The target is glutathione peroxidase: MTLSDFSINDTHGKHIPLSCFNGQVLLISNTASECSFTKQYAELEALHQRYYSEGLIVIGFPCNQFGKQEPKSNDEILDFCQKNYGVTFLLSEKINVNGVHADPLWQWVTEEKPGIFATTQIKWNFSKFLIDRNGKVVGRYGPLTQPKKLSTHIEELLKQ

The starting minibinder is: MTREEELRALLRELRNANRLIRKHRELTRGMTPEENPAVFDEWAALLMSRGDTIQQIREVRARQ

Backbone model:
């Protein structure tokens, strides 16, 4: 399977096939609006603004599986992110990233880039994955890795 | 999901988290966070996840 085999729905339920991002670099993250790491929205937006014209696509995936820190509806999540962090990158509808109901894209990225001891599951809010221009999962980062620290890897991928 | 089913699922999650934490300790003996930032990022995430599971167990039990 490759990136182009997957799709997402945006916060309004609109279907978006990921094949529309073929040839671009993707940064995806599971997000939560009531988390101590929520300031990472601003850093994700900064990466979006800095690299969008060079081919970076940032997608946030709201998820309530960690600490119940994303209780809002999809419309409330969008409003919060826009109002408080100026988010203009794509947000999906709220999804699961672990378990039997995990979103197929997240099942795929975690299998392609497992964590420590070949564990695949996401462990907290604001985990991040980088996907190169060929649709290959090339990076996995945990909640303590700030988005701004990904710039060098993103620039390397954009040059490919 | 019933209260009992929810509690059983949470206790399974806690056991799994404890198992992963033990494995992490074994494989990271002698490592430092400065030299191994990705390893310790995973460690921090596991501890956060376990703490959350413990809190959810407390909340389910308190609903009586």

All structures and outcomes here come from prediction rather than measurement.

Q: What does D41N, in the binder's second helix, do to the interaction?

A: It is predicted to loosen it. Binder D41 hydrogen-bonds to the backbone of target G142, L144 and T145, and to the T145 side chain. With asparagine, the model finds no reliable placement for the binder, suggesting that this loop prefers a charged carboxylate to a neutral amide. The starting design remains the current lead.

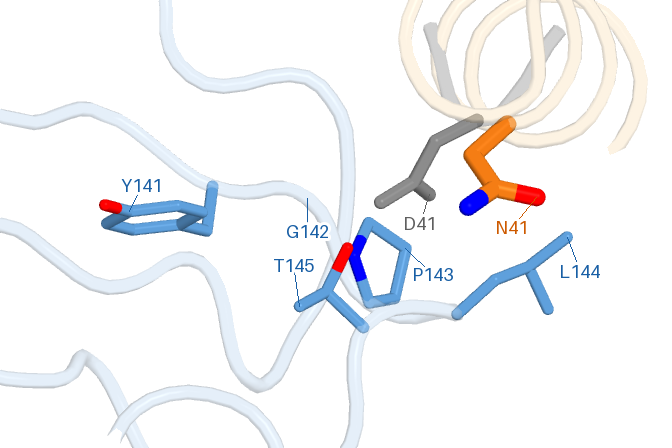
D41N is overlaid on the earlier pose, with the old side chain gray, the new one orange and target Y141 through T145 blue. These views use one predicted model apiece and draw its polar contacts as dashes; the discussion ignores those that don't recur across predictions.

Q: Where does a variant with N16H, L27A, E42M and D52A stand against the current lead?

A: Behind it in predicted binding, with no trustworthy complex. Binder N16 has no steady partner, but L27 rests on target F117, E42 pairs with target K123, and D52 bonds to the target's G67 backbone. Any of these losses could matter.

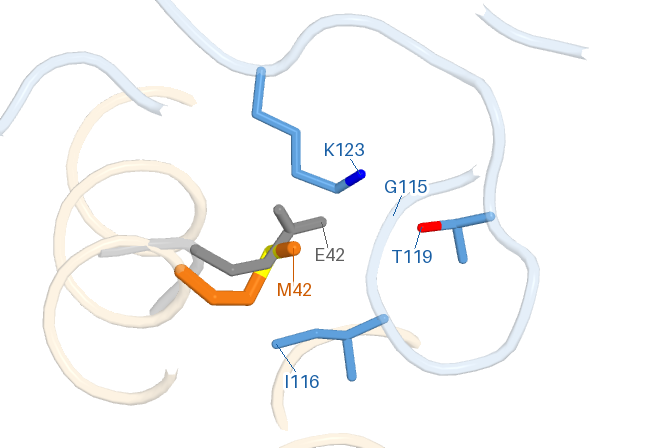
E42M is overlaid on the earlier pose near target I116 and K123.

Q: Does E26A, in the first helix, give better affinity?

A: Yes, far better predicted affinity, and it becomes the current lead. Neither side chain steadily touches the target, but binder E42 gains contact with target G115 and a hydrogen bond to the I116 backbone. Alanine favors helices and may help indirectly, though the contacts leave the cause uncertain.

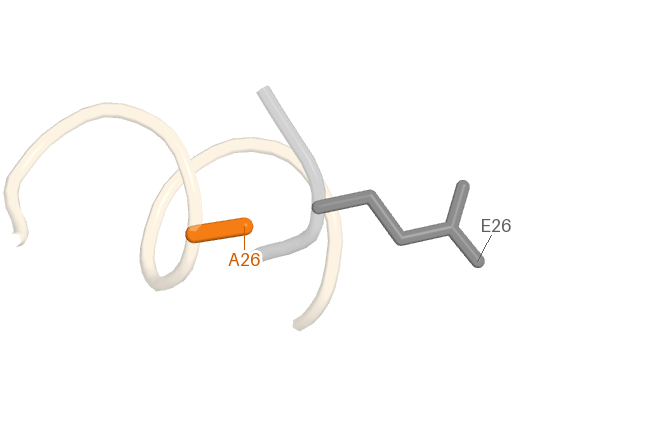
E26A is shown with no target residue close enough to draw.

Q: Does binding rise after E42D and D52A, both in the second helix?

A: No, modelled binding falls. The shorter D42 keeps the salt bridge to target K123 but loses the I116 backbone bond, while A52 still touches target W124 but cannot bond to G67. Other contacts shift too, and this round cannot apportion the blame.

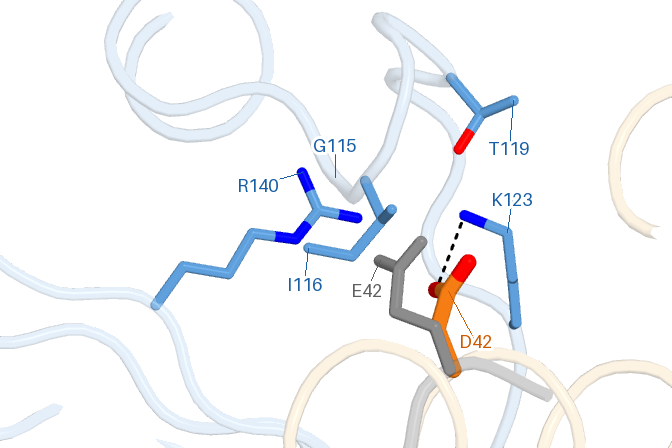
E42D is shown near target G115, I116 and K123.

Q: Will a variant with L27I and D41L bind worse?

A: Yes, far worse in the prediction, with no dependable pose. Leucine cannot supply binder D41's hydrogen bonds to the target loop, a plausible cause, although reshaping binder L27 beside target F117 may contribute.

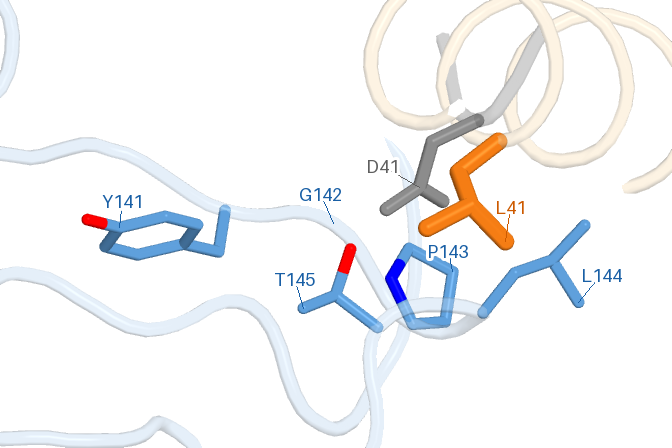
D41L is overlaid on the earlier pose beside target G142, L144 and T145.

Q: What does S49A, in the second helix, do to the interaction?

A: It greatly loosens the predicted interaction and leaves the docking uncertain. Binder S49 only grazes target K123 and W124, so its contacts do not explain why losing a hydroxyl costs so much.

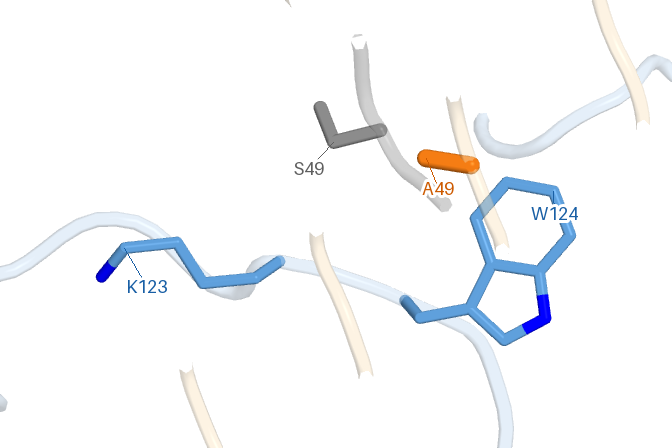
S49A is shown beside target K123 and W124.

Q: Where do A17Y, H24F, L46V and S49A together leave the binder?

A: Ahead in predicted binding, and all four join the current lead. From the first helix, Y17 reaches target K123, while F24 lies against target I116 and F117 as histidine did. From the second, V46 and A49 also meet K123. Better nonpolar packing may explain the gain, but no substitution earns individual credit. Notice that S49A, damaging alone, is tolerated in this company.

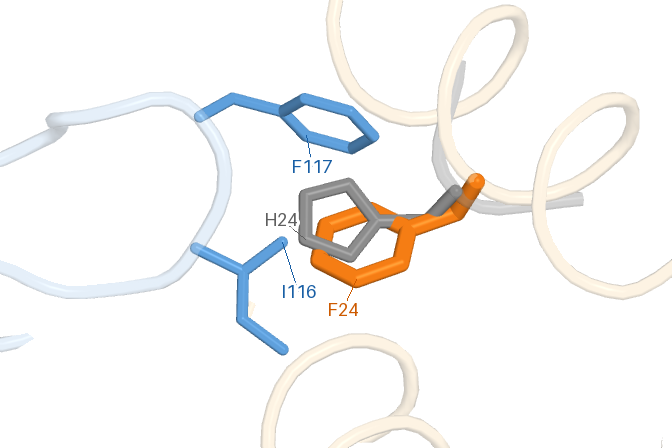
H24F is shown against target I116 and F117.

Q: Does E13N, in the first helix, improve affinity?

A: No, predicted affinity is about equal, and the substitution is not kept. Binder E13 merely brushes target Q121, so there seems little to lose when asparagine gives up that contact.

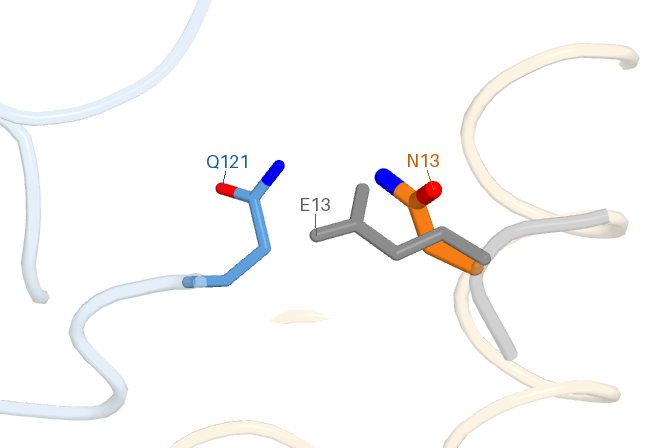
E13N is shown near target Q121.

Q: Does binding rise after E59D, late in the second helix?

A: No, computed binding stays about flat, and the current lead stands. The shorter acid reduces a salt bridge with target K68 to a glancing contact, suggesting that this pairing contributes little.

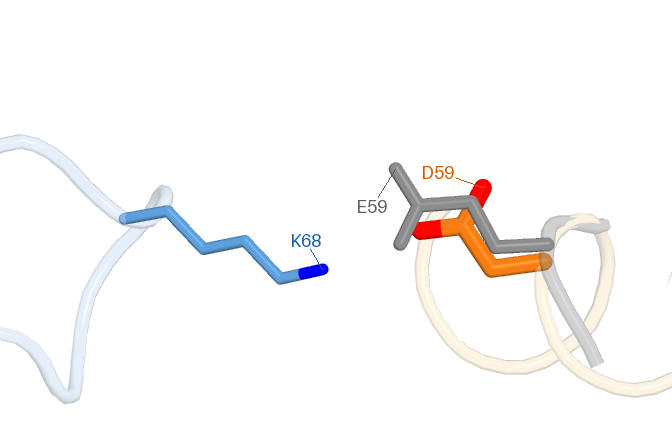
E59D is shown near target K68.

Q: Is the L27N variant going to bind worse?

A: Yes, it is predicted to bind far worse. N27 still meets target F117, but a polar amide probably suits that ring less than leucine does. Binder L20 also loses target F117, E42 its hydrogen bond to target T119, and A49 its contact with target K123.

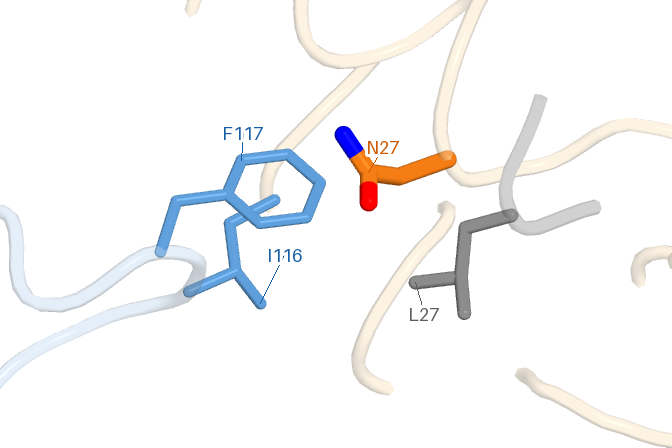
L27N is shown beside target I116 and F117.

Q: What does V46P do to the interaction?

A: It sharply loosens the modelled interaction, and no convincing complex emerges. Binder V46 rests against target K123 from within the second helix, which proline, lacking a backbone amide hydrogen, probably distorts.

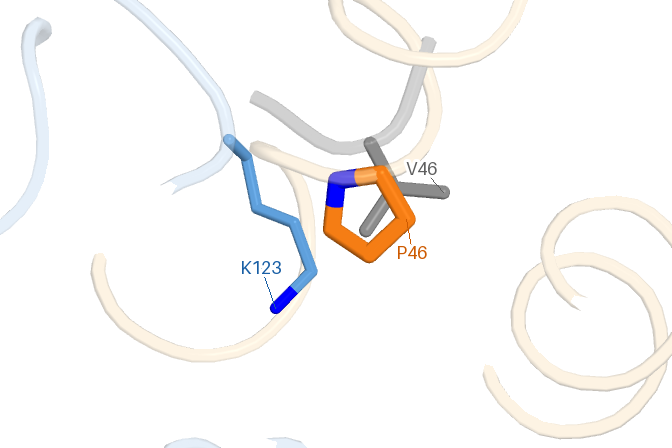
V46P is overlaid on the earlier pose beside target K123.

Q: Where does a variant with E13Y and E42L stand?

A: Far behind the current lead in predicted binding, with its placement unresolved. Leucine cannot reproduce binder E42's hydrogen bonds to target T119 and the I116 backbone. That is a likely cost, though a bulky tyrosine at binder position 13 could also interfere.

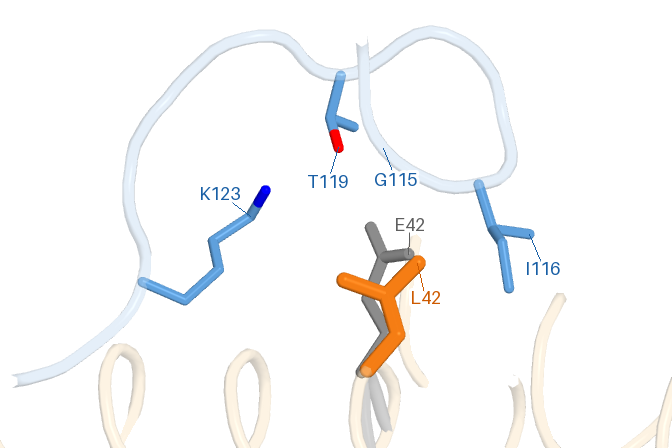
E42L is overlaid on the earlier pose near target I116 and T119.

Q: Do N16K and A38L give better affinity?

A: Yes, better predicted affinity, and both enter the current lead. In the second helix, A38 only skims target I116, whereas the larger L38 settles against target Y141. Binder K16 has no steady partner. The new hydrophobic contact is the likelier explanation, but this round does not isolate it.

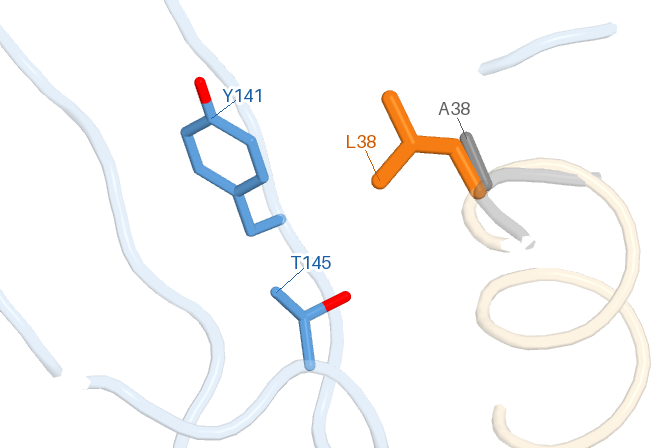
A38L is shown near target Y141 and T145.

Q: Does binding rise after E42T, A44T, A45Q and M48A?

A: No, predicted binding falls steeply, with no reliable pose. In the current lead, E42 bonds to the target's I116 backbone, A44 meets target L144, A45 meets target K123 and P143, and M48 lies on target F37 and W124. Enlarging the alanines may crowd the interface, while shortening the others may leave gaps.

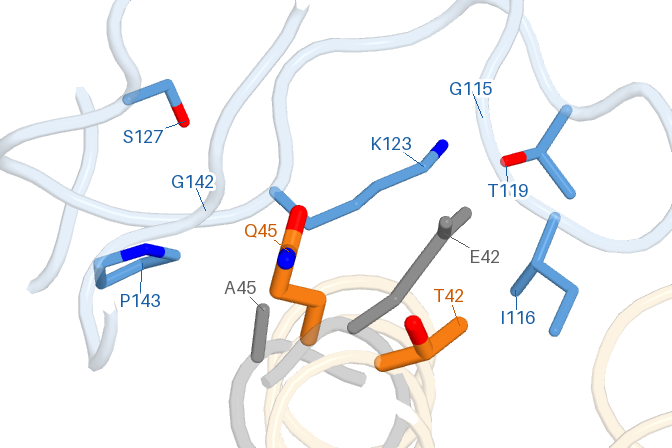
E42T and A45Q are shown near target I116, K123 and P143.

Q: Will a variant with D41E and A45D bind worse?

A: Yes, far worse by prediction, and its docking is uncertain. Glutamate keeps the charge at binder position 41 but may overshoot the target loop, while D45 puts a charge where a methyl group fits against target P143. Either could be responsible.

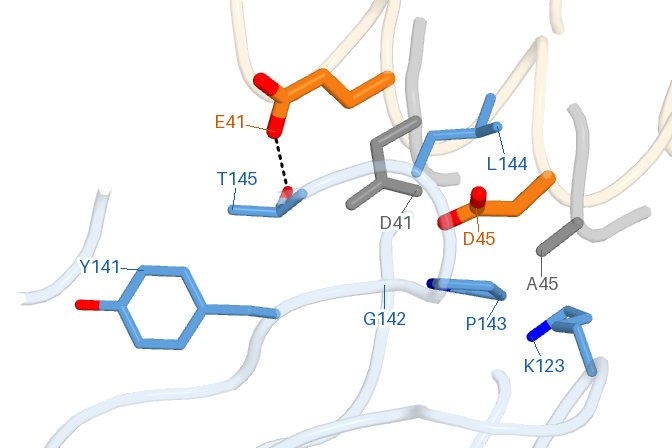
D41E and A45D are shown beside target K123 and Y141 through T145.

Q: What do E42D and A49S do to the interaction?

A: Nothing notable; the predicted interaction holds, and neither is kept. Binder D42 retains the bond to the target's I116 backbone and forms a salt bridge with K123, while binder S49 bonds to that lysine's backbone. These gains may offset losing target G115 and binder L20's contact with target F117. Aspartate can evidently serve here, despite its earlier showing alongside D52A.

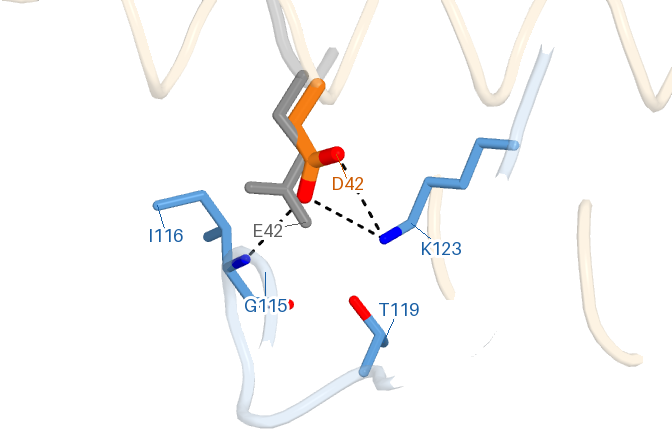
E42D is shown near target I116, T119 and K123.

Q: Does V39F, in the second helix, give better affinity?

A: No, far poorer predicted affinity. Both side chains touch target I116, but binder E42 trades contact with target G115 for K123. The ring may be too bulky, although these modest shifts hardly explain so large a drop.

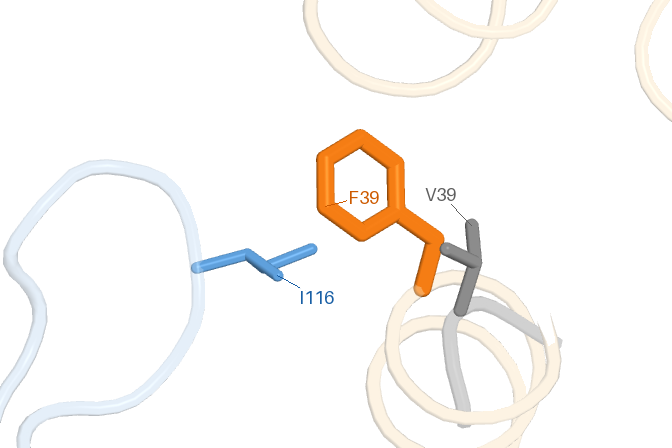
V39F is shown against target I116.

Q: Does binding rise after D41S and E59A?

A: No, computed binding falls a long way. Binder S41 still bonds to the backbone of target L144 and T145, but loses the bonds to G142 and the T145 side chain. A59 gives up the salt bridge to target K68. Since E59D loses that bridge at little cost, position 41 is the stronger suspect.

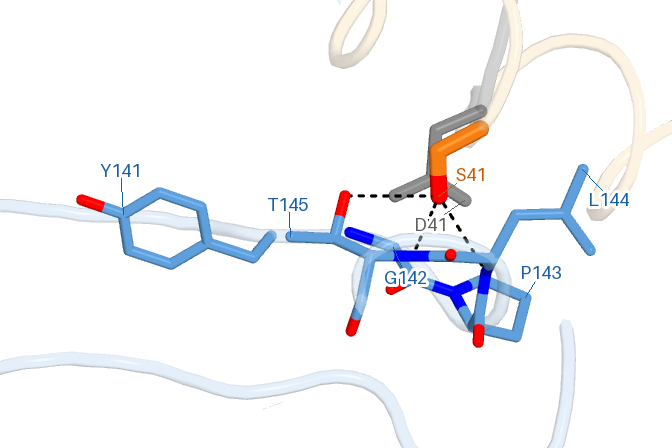
D41S is shown beside target G142, L144 and T145.

Q: Is the F24L variant going to bind worse?

A: Yes, worse in the model, so F24 stays. Leucine still touches target I116 and F117, but binder E42 loses target G115 and its bond to the I116 backbone. The aromatic ring may seat this loop better.

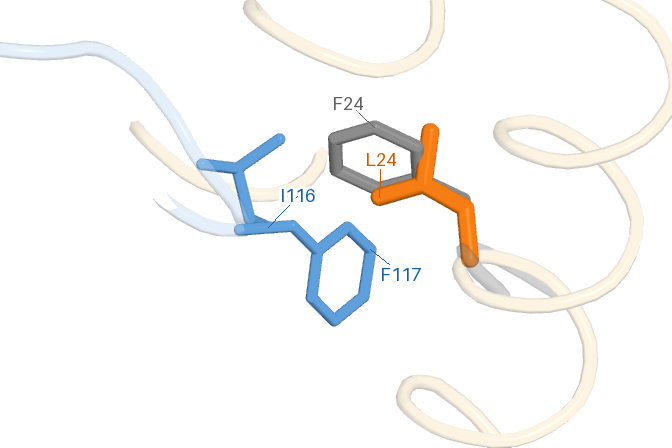
F24L is shown against target I116 and F117.

The best design carries N16K, A17Y, H24F, E26A, A38L, L46V and S49A, and is predicted to bind far better than the start: MTREEELRALLRELRKYNRLIRKFRALTRGMTPEENPLVFDEWAAVLMARGDTIQQIREVRARQ

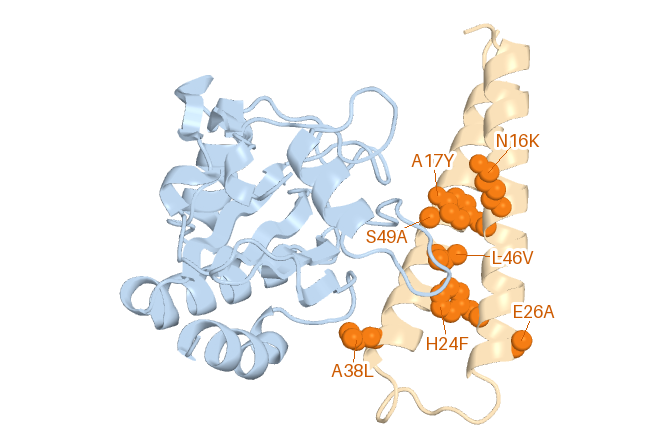
The final complex shows the target in pale blue and the binder in pale orange, with side chains that differ from the start as orange spheres.

What, then, does this target want? The predictions favor aspartate at binder position 41, hydrogen-bonded to the target loop from G142 to T145; every variant replacing it falls behind. Around target I116 and F117, they favor nonpolar side chains: aromatic F24, L27 and compact V39. An acid at binder position 42 should reach the I116 backbone, with glutamate or, in the right setting, aspartate serving.

The favored design also sets small A44 and A45 against target L144 and P143, V46 and A49 against target K123, L38 on target Y141, M48 on target F37 and W124, and D52 at the target's G67 backbone, though the evidence for these comes mostly from combined substitutions. Binder positions 13 and 59 tolerate the modest polar changes tried alone. The predictions argue against a polar residue at 27, a large ring at 39, proline within the second helix, and assuming that a substitution such as S49A behaves alike in every background.